Side-chain changes in a minibinder for the UPF0434 protein SP90_09875

The target is UPF0434 protein SP90_09875, or possibly one domain of it: MTVQADLLKILACPKCKGSLELTADKDGLSCAKCSVVYPIREDIPVMLVEEAISQEAWDNGARETGK

The starting binder has 79 residues: NKRMALRILKREFKRQIRRVRRRIRREAEEAGSEEARKAARLQIRSVIDVYRDNFKTALKRANALEPGAANGISDNGFG

Predicted structure:
Amino acid sequence: MTVQADLLKILACPKCKGSLELTADKDGLSCAKCSVVYPIREDIPVMLVEEAISQEAWDNGARETGK
Amino acid sequence: NKRMALRILKREFKRQIRRVRRRIRREAEEAGSEEARKAARLQIRSVIDVYRDNFKTALKRANALEPGAANGISDNGFG
């Protein structure tokens, strides 16, 4: 996934502009500074702060915002 | 390369904006109030601004990693 790796190097957290890392299952972009994960849906990252899932919830299996 | 990644990213951000705009408009129609419609217009503008700002940052990062990679690629056209 050469193109996806290039995307990771240029993407920034929409909240803090920090670097993002791919999650272990490759279904989200994690921002360590903000302790959130931005889900990837249909190969498109959801780059919205309001759609971010807390790192804690993500680690517990959450893949959807809230309720 | 970074130039191709930027072109793909811009296309994908435009797709995501279109999907989010459609969702926001649908929710405002379901609510049916003028207040909901006004809020939807502001939310859509905010979404576009967030994606444009993120794309601007991507342009800067691409150029830092591979000078010239962002040449000819604008941050316009998101809405």

The site has two parts. One runs from a target helix bearing Asp6, Leu7, Lys9 and Ile10 into a loop with Leu11, Ala12 and Pro14. The other spans target Arg41 to Glu51, where acidic residues flank a hydrophobic stretch that includes Ile44, Met47 and Leu48. The binder lays two helices across both parts.

All structures and binding effects described here are computed, and none is measured. Each mutant is built on the running best, initially the starting binder, and compared with it.

If Asn1→Ser is made, binding is predicted to be better. This residue sits in the binder's opening loop and makes a backbone hydrogen bond to target Asp6 with either side chain, so the contacts do not explain the gain. Ser1 is carried forward.

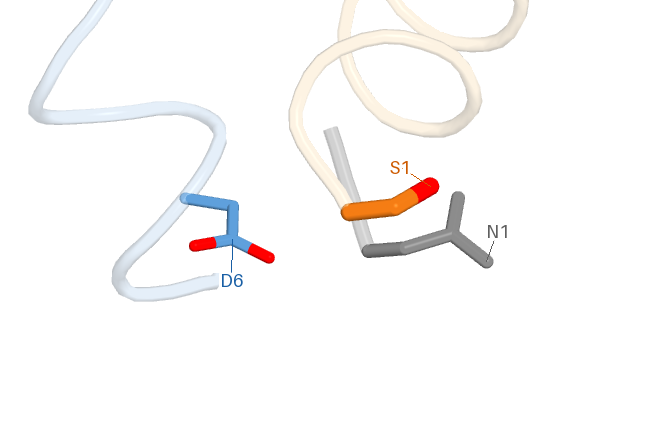
Asn1→Ser beside target Asp6, with the old side chain in gray, the new one in orange and the target in blue. Only one of the repeated predictions is pictured each time, with dashes for its possible hydrogen bonds; the text goes by what most predictions agree on, which may be fewer bonds.

Lys2→Arg is predicted to reduce affinity. In the binder's first helix, Lys2 rests against target Asp6 and forms a salt bridge with it. Arginine keeps the positive charge, but the mutant cannot be placed reliably on the target, leaving the cause of the loss unclear. Lys2 stays.

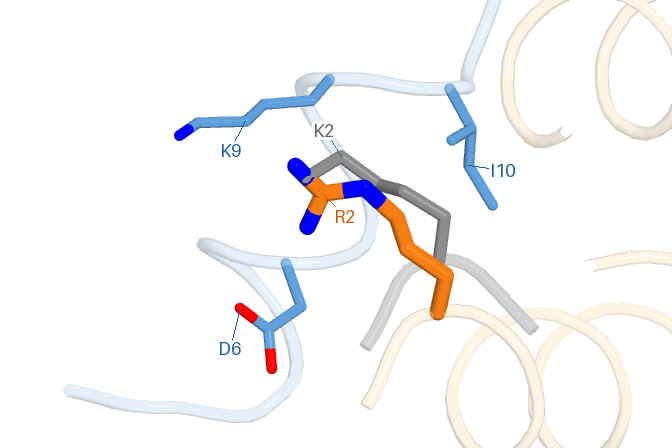
Lys2→Arg with target Asp6, Lys9 and Ile10.

Mutant Ala5→Arg/Phe13→Tyr is modelled as a compromised binder. Both positions lie in the first helix, where Ala5 meets target Asp6 and Leu7, and Phe13 meets target Leu11 and Met47. Extra bulk and polarity may suit these largely hydrophobic contacts poorly, but there is no dependable bound structure, and neither change can be blamed alone. Both are dropped.

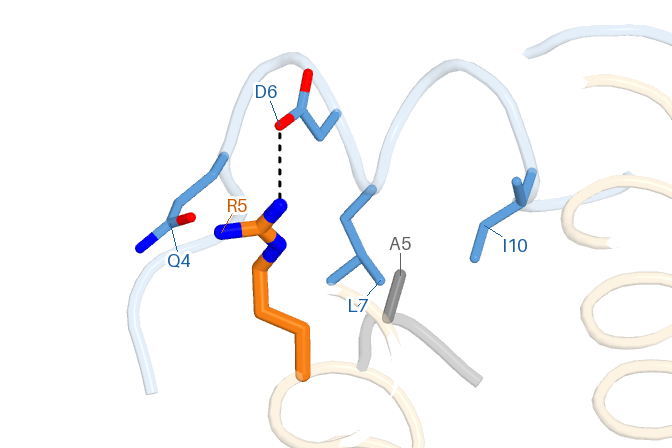
Ala5→Arg with target Gln4, Asp6, Leu7 and Ile10.

If Lys2→Leu/Val50→Gln is made, binding is expected to improve. Binder Leu2 gives up the salt bridge and lies against target Asp6 and Lys9. In the second helix, Val50 only grazes target Pro14, Met47 and Leu48, whereas Gln50 packs against Leu48 and hydrogen bonds to target Glu50 and the Val49 backbone. The gain could come from these bonds, from removing a positive charge near target Lys9, or both. The pair joins the running best.

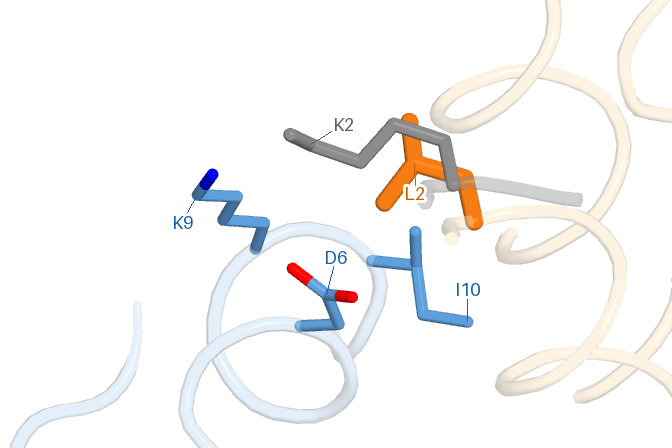
Lys2→Leu with target Asp6, Lys9 and Ile10.

Arg61→Lys is predicted to preserve affinity. From the second helix, Arg61 touches target Ile10 and Ala12 and hydrogen bonds to the Leu11 backbone. Lysine loses the Ala12 contact but keeps the rest, suggesting that either long, positively charged donor can serve. With no clear gain, Arg61 remains.

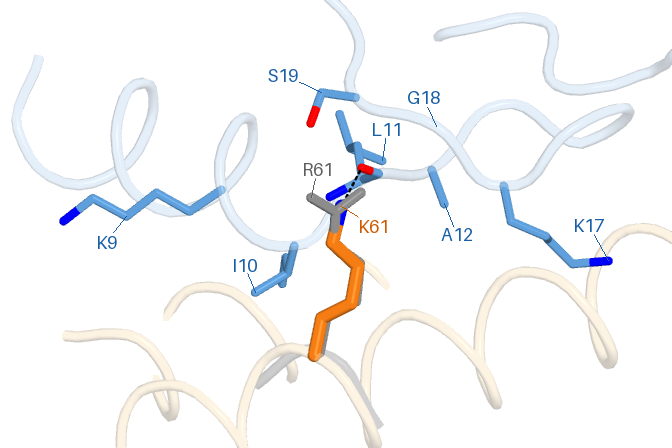
Arg61→Lys with target residues including Ile10, Leu11, Ala12 and Lys17.

Mutant Asn54→Phe is computed to be a weaker binder. In the running best, Asn54 of the second helix only brushes target Pro14 and Met47. Phenylalanine presses against both, and against target Leu11 and Ala12. More contact need not mean a better fit: the ring may crowd this loop or cover backbone groups without offering them a hydrogen bond. Asn54 is retained.

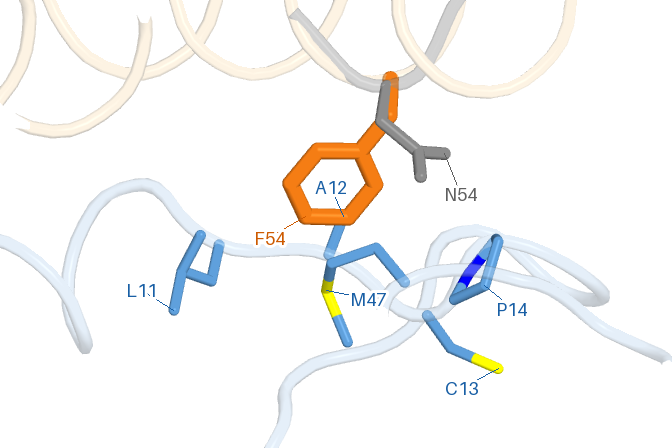
Asn54→Phe with target Leu11, Ala12, Cys13, Pro14 and Met47.

If Asn54→Glu is made, predicted binding is comparable. Glutamate turns the same glancing contact into packing against target Ala12 and Met47, with a hydrogen bond to the Ala12 backbone. Set beside phenylalanine, this suggests that the position takes a flexible polar group more readily than a bulky ring. The running best is unchanged.

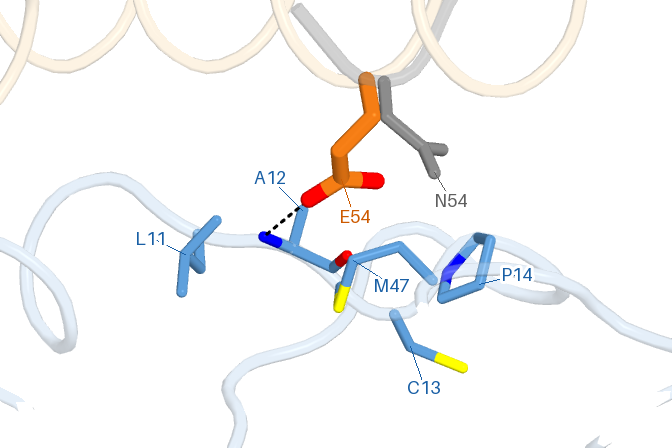
Asn54→Glu with target Leu11, Ala12, Cys13, Pro14 and Met47.

Phe13→Val is predicted to lower affinity. Binder Phe13 lies against target Met47, while the shorter valine makes no lasting contact with the target. Binder Leu9 also loses touch with target Leu7. Aromatic rings pack well against methionine, and the ring's reach probably helps seat this part of the first helix. Phe13 stays.

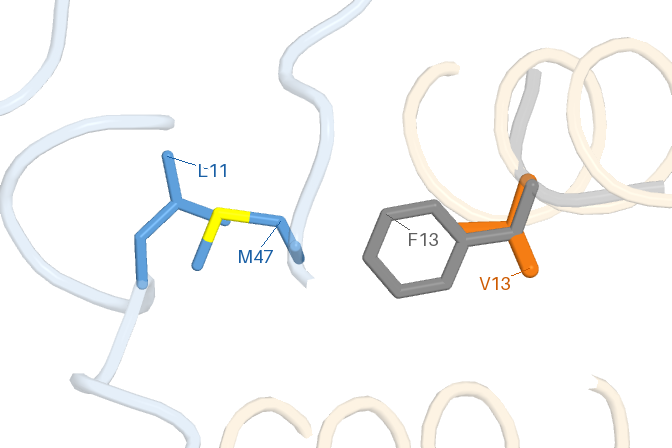
Phe13→Val with target Leu11 and Met47.

Mutant Arg15→Lys is modelled as equivalent to the running best. Arg15, in the first helix, only skims target Ile44, and lysine finds no consistent partner. With the charge preserved, there is probably little to lose. The change is not kept.

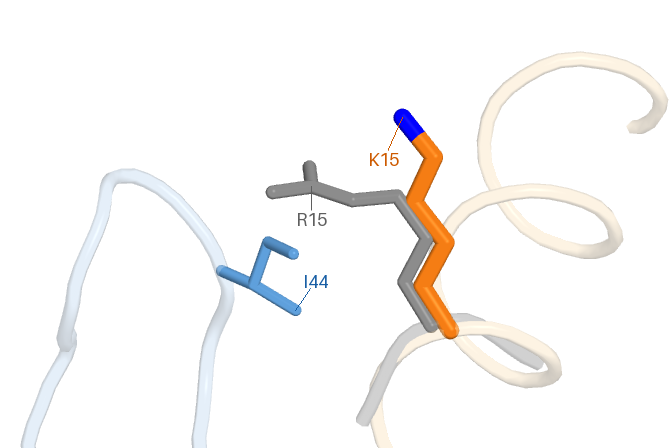
Arg15→Lys with target Ile44.

If Gln50→Tyr is made, binding is expected to be far poorer. Tyrosine keeps the hydrogen bond to the target's Val49 backbone and spreads over Pro14, Met47, Leu48 and Val49. However, the bond to target Glu50 disappears, and binder Val47 comes away from target Leu48. As at binder position 54, a large ring seems to buy contact at the expense of fit, here disturbing a neighbour one helical turn away. Gln50 remains.

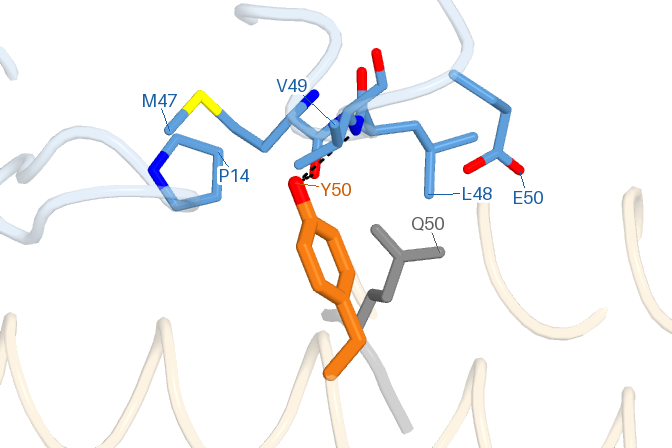
Gln50→Tyr with target Pro14, Met47, Leu48, Val49 and Glu50.

Glu12→Leu is predicted to enhance affinity. Both side chains reach from the first helix to target Ile44, but leucine offers a hydrophobic surface, plausibly avoiding the cost of drawing a charge partly out of water. Elsewhere, binder Tyr51 gains a hydrogen bond to the backbone of target Pro45. Leu12 is carried forward.

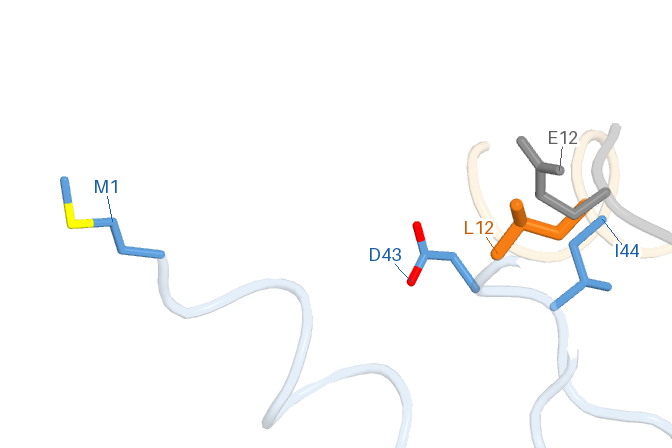
Glu12→Leu with target Met1, Asp43 and Ile44.

Mutant Val20→Glu/Ala58→Ser is modelled as an improved binder. In the first helix, Val20 has no persistent partner, whereas Glu20 reaches target Leu48. In the second, Ser58 keeps alanine's contact with target Ile10 and adds a hydrogen bond to its backbone. Binder Ile8 now meets target Leu7, while binder Leu12 loses target Ile44 and binder Tyr51 loses its bond to target Pro45. A small hydroxyl is well suited to bonding at close quarters, but neither change is tested alone, so the credit cannot be assigned. Both are kept.

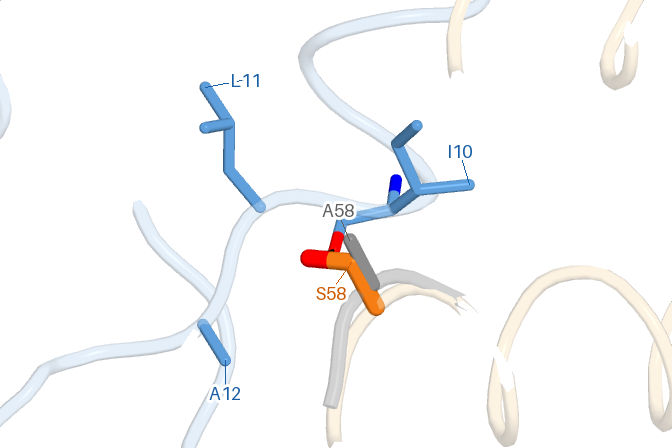
Ala58→Ser with target Ile10, Leu11 and Ala12.

If Leu9→Gln is made, computed binding is about the same. Leu9, in the first helix, sits against target Leu7, Ile10 and Leu11, and glutamine holds on to all but Ile10. Binder Phe13 picks up target Leu11 as binder Ile8 leaves target Leu7, so the shifts may balance. Leu9 stays.

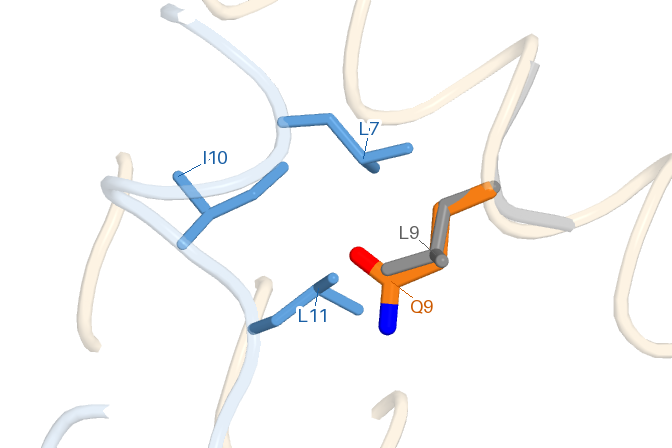
Leu9→Gln with target Leu7, Ile10 and Leu11.

Gln16→Gly is predicted to raise affinity. Gln16, in the first helix, leans on target Ile44, which glycine scarcely reaches. Around it, binder Leu12 gains contact with target Pro45, binder Arg19 meets target Arg41, and binder Tyr51 recovers its bond to the Pro45 backbone. Glycine usually destabilizes a helix, but removing this side chain may let the target loop settle closer. Gly16 joins the running best.

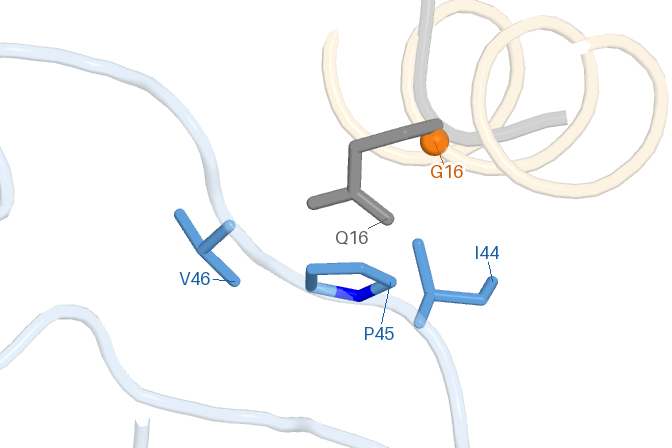
Gln16→Gly with target Ile44, Pro45 and Val46.

Mutant Leu9→Gln, now with Gly16 in place, is modelled as an equivalent binder. Glutamine again keeps target Leu7 and Leu11 but not Ile10, and binder Phe13 again gains Leu11. This time binder Leu65 loses target Lys9. A tie in both backgrounds suggests that glutamine's methylene groups can supply much of leucine's packing. Leu9 is retained.

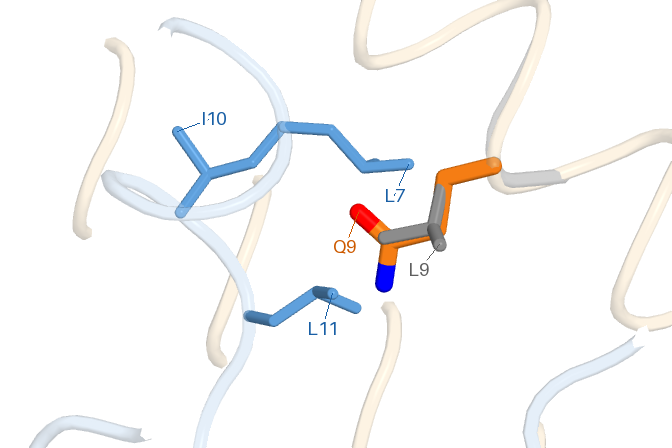
Leu9→Gln beside target Leu7, Ile10 and Leu11.

If Gln43→Lys/Arg61→Lys is made, binding is expected to be comparable. Binder position 43, in the second helix, has no stable target contact with either residue. Binder Lys61 keeps the contact with target Ile10 and the bond to the Leu11 backbone, but lacks arginine's contact with Ala12 and its bond to the Lys17 backbone. As with Arg61→Lys alone, arginine's extra contacts appear dispensable. Neither change is kept.

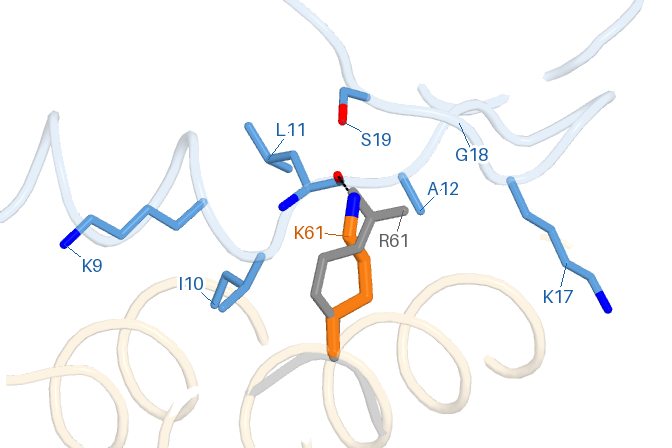
Arg61→Lys beside target residues including Ile10, Leu11, Ala12 and Lys17.

Tyr51→Phe/Ser58→Asp is predicted to reduce affinity. Both lie in the second helix. Lacking the hydroxyl, Phe51 loses the hydrogen bonds to the backbone of target Pro45 and Met47, as well as the packing against Met47, and keeps only Leu48. Asp58 loses serine's bond to the target's Ile10 backbone and makes only faint contact there. Binder Arg61 shifts its bond from target Leu11 to Ile10, binder Arg19 loses its bond to target Arg41, and binder Thr57 leaves target Lys17. Each change removes a hydrogen bond donor, so either could be responsible. Both are dropped.

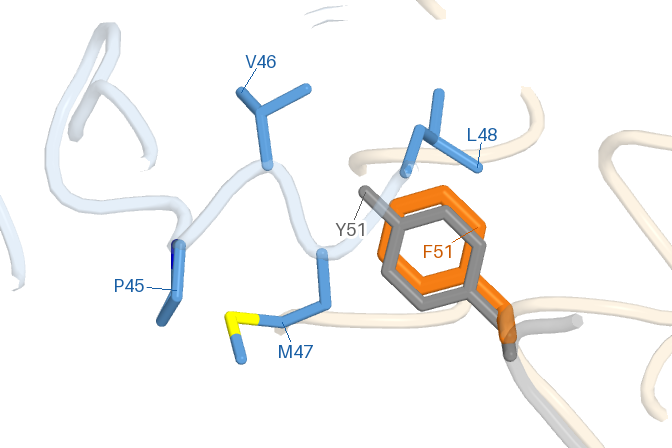
Tyr51→Phe with target Pro45, Val46, Met47 and Leu48.

The best design overall carries Asn1→Ser/Lys2→Leu/Glu12→Leu/Gln16→Gly/Val20→Glu/Val50→Gln/Ala58→Ser. It is predicted to bind far better than the start, and its interface is modelled with confidence.

Its sequence is: SLRMALRILKRLFKRGIRRERRRIRREAEEAGSEEARKAARLQIRSVIDQYRDNFKTSLKRANALEPGAANGISDNGFG

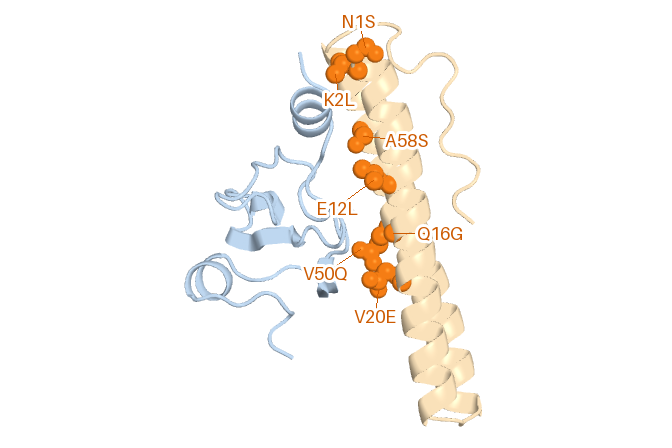
The whole final complex, with the target in pale blue, the binder in pale orange and the side chains that differ from the start as orange spheres.

The predictions favor a first helix that presents a mostly hydrophobic face. Binder Ala5, Leu6 and Leu9 cover the target's Leu7, Ile10 and Leu11 patch, and binder Phe13 reaches target Met47. Beside target Ile44 and Pro45, leucine is favored over glutamate at binder position 12, and glycine over glutamine at 16, perhaps because that loop needs room. Binder Ser1 is favored for no evident reason, while Leu2 and Glu20 are supported only as members of pairs.

On the second helix, the predictions favor side chains that hydrogen bond to the target's backbone: Gln50 to target Val49, Tyr51 to Pro45 and Met47, Asn54 to Ala12, Ser58 to Ile10, and Arg61 to Leu11. The evidence for Tyr51 and Ser58 comes from paired changes. There is some latitude across the binder, which tolerates glutamine at 9, glutamate at 54, and lysine at 15 or 61.

The predictions argue against aromatic rings at binder position 54 and especially 50, a short side chain at 13, and arginine at 2. They also disfavor adding bulk and polarity at 5 and 13 together, or removing the hydroxyls at 51 and 58 together. This target appears to want hydrophobic groups sized to fit its exposed side chains, and polar partners for its exposed backbone.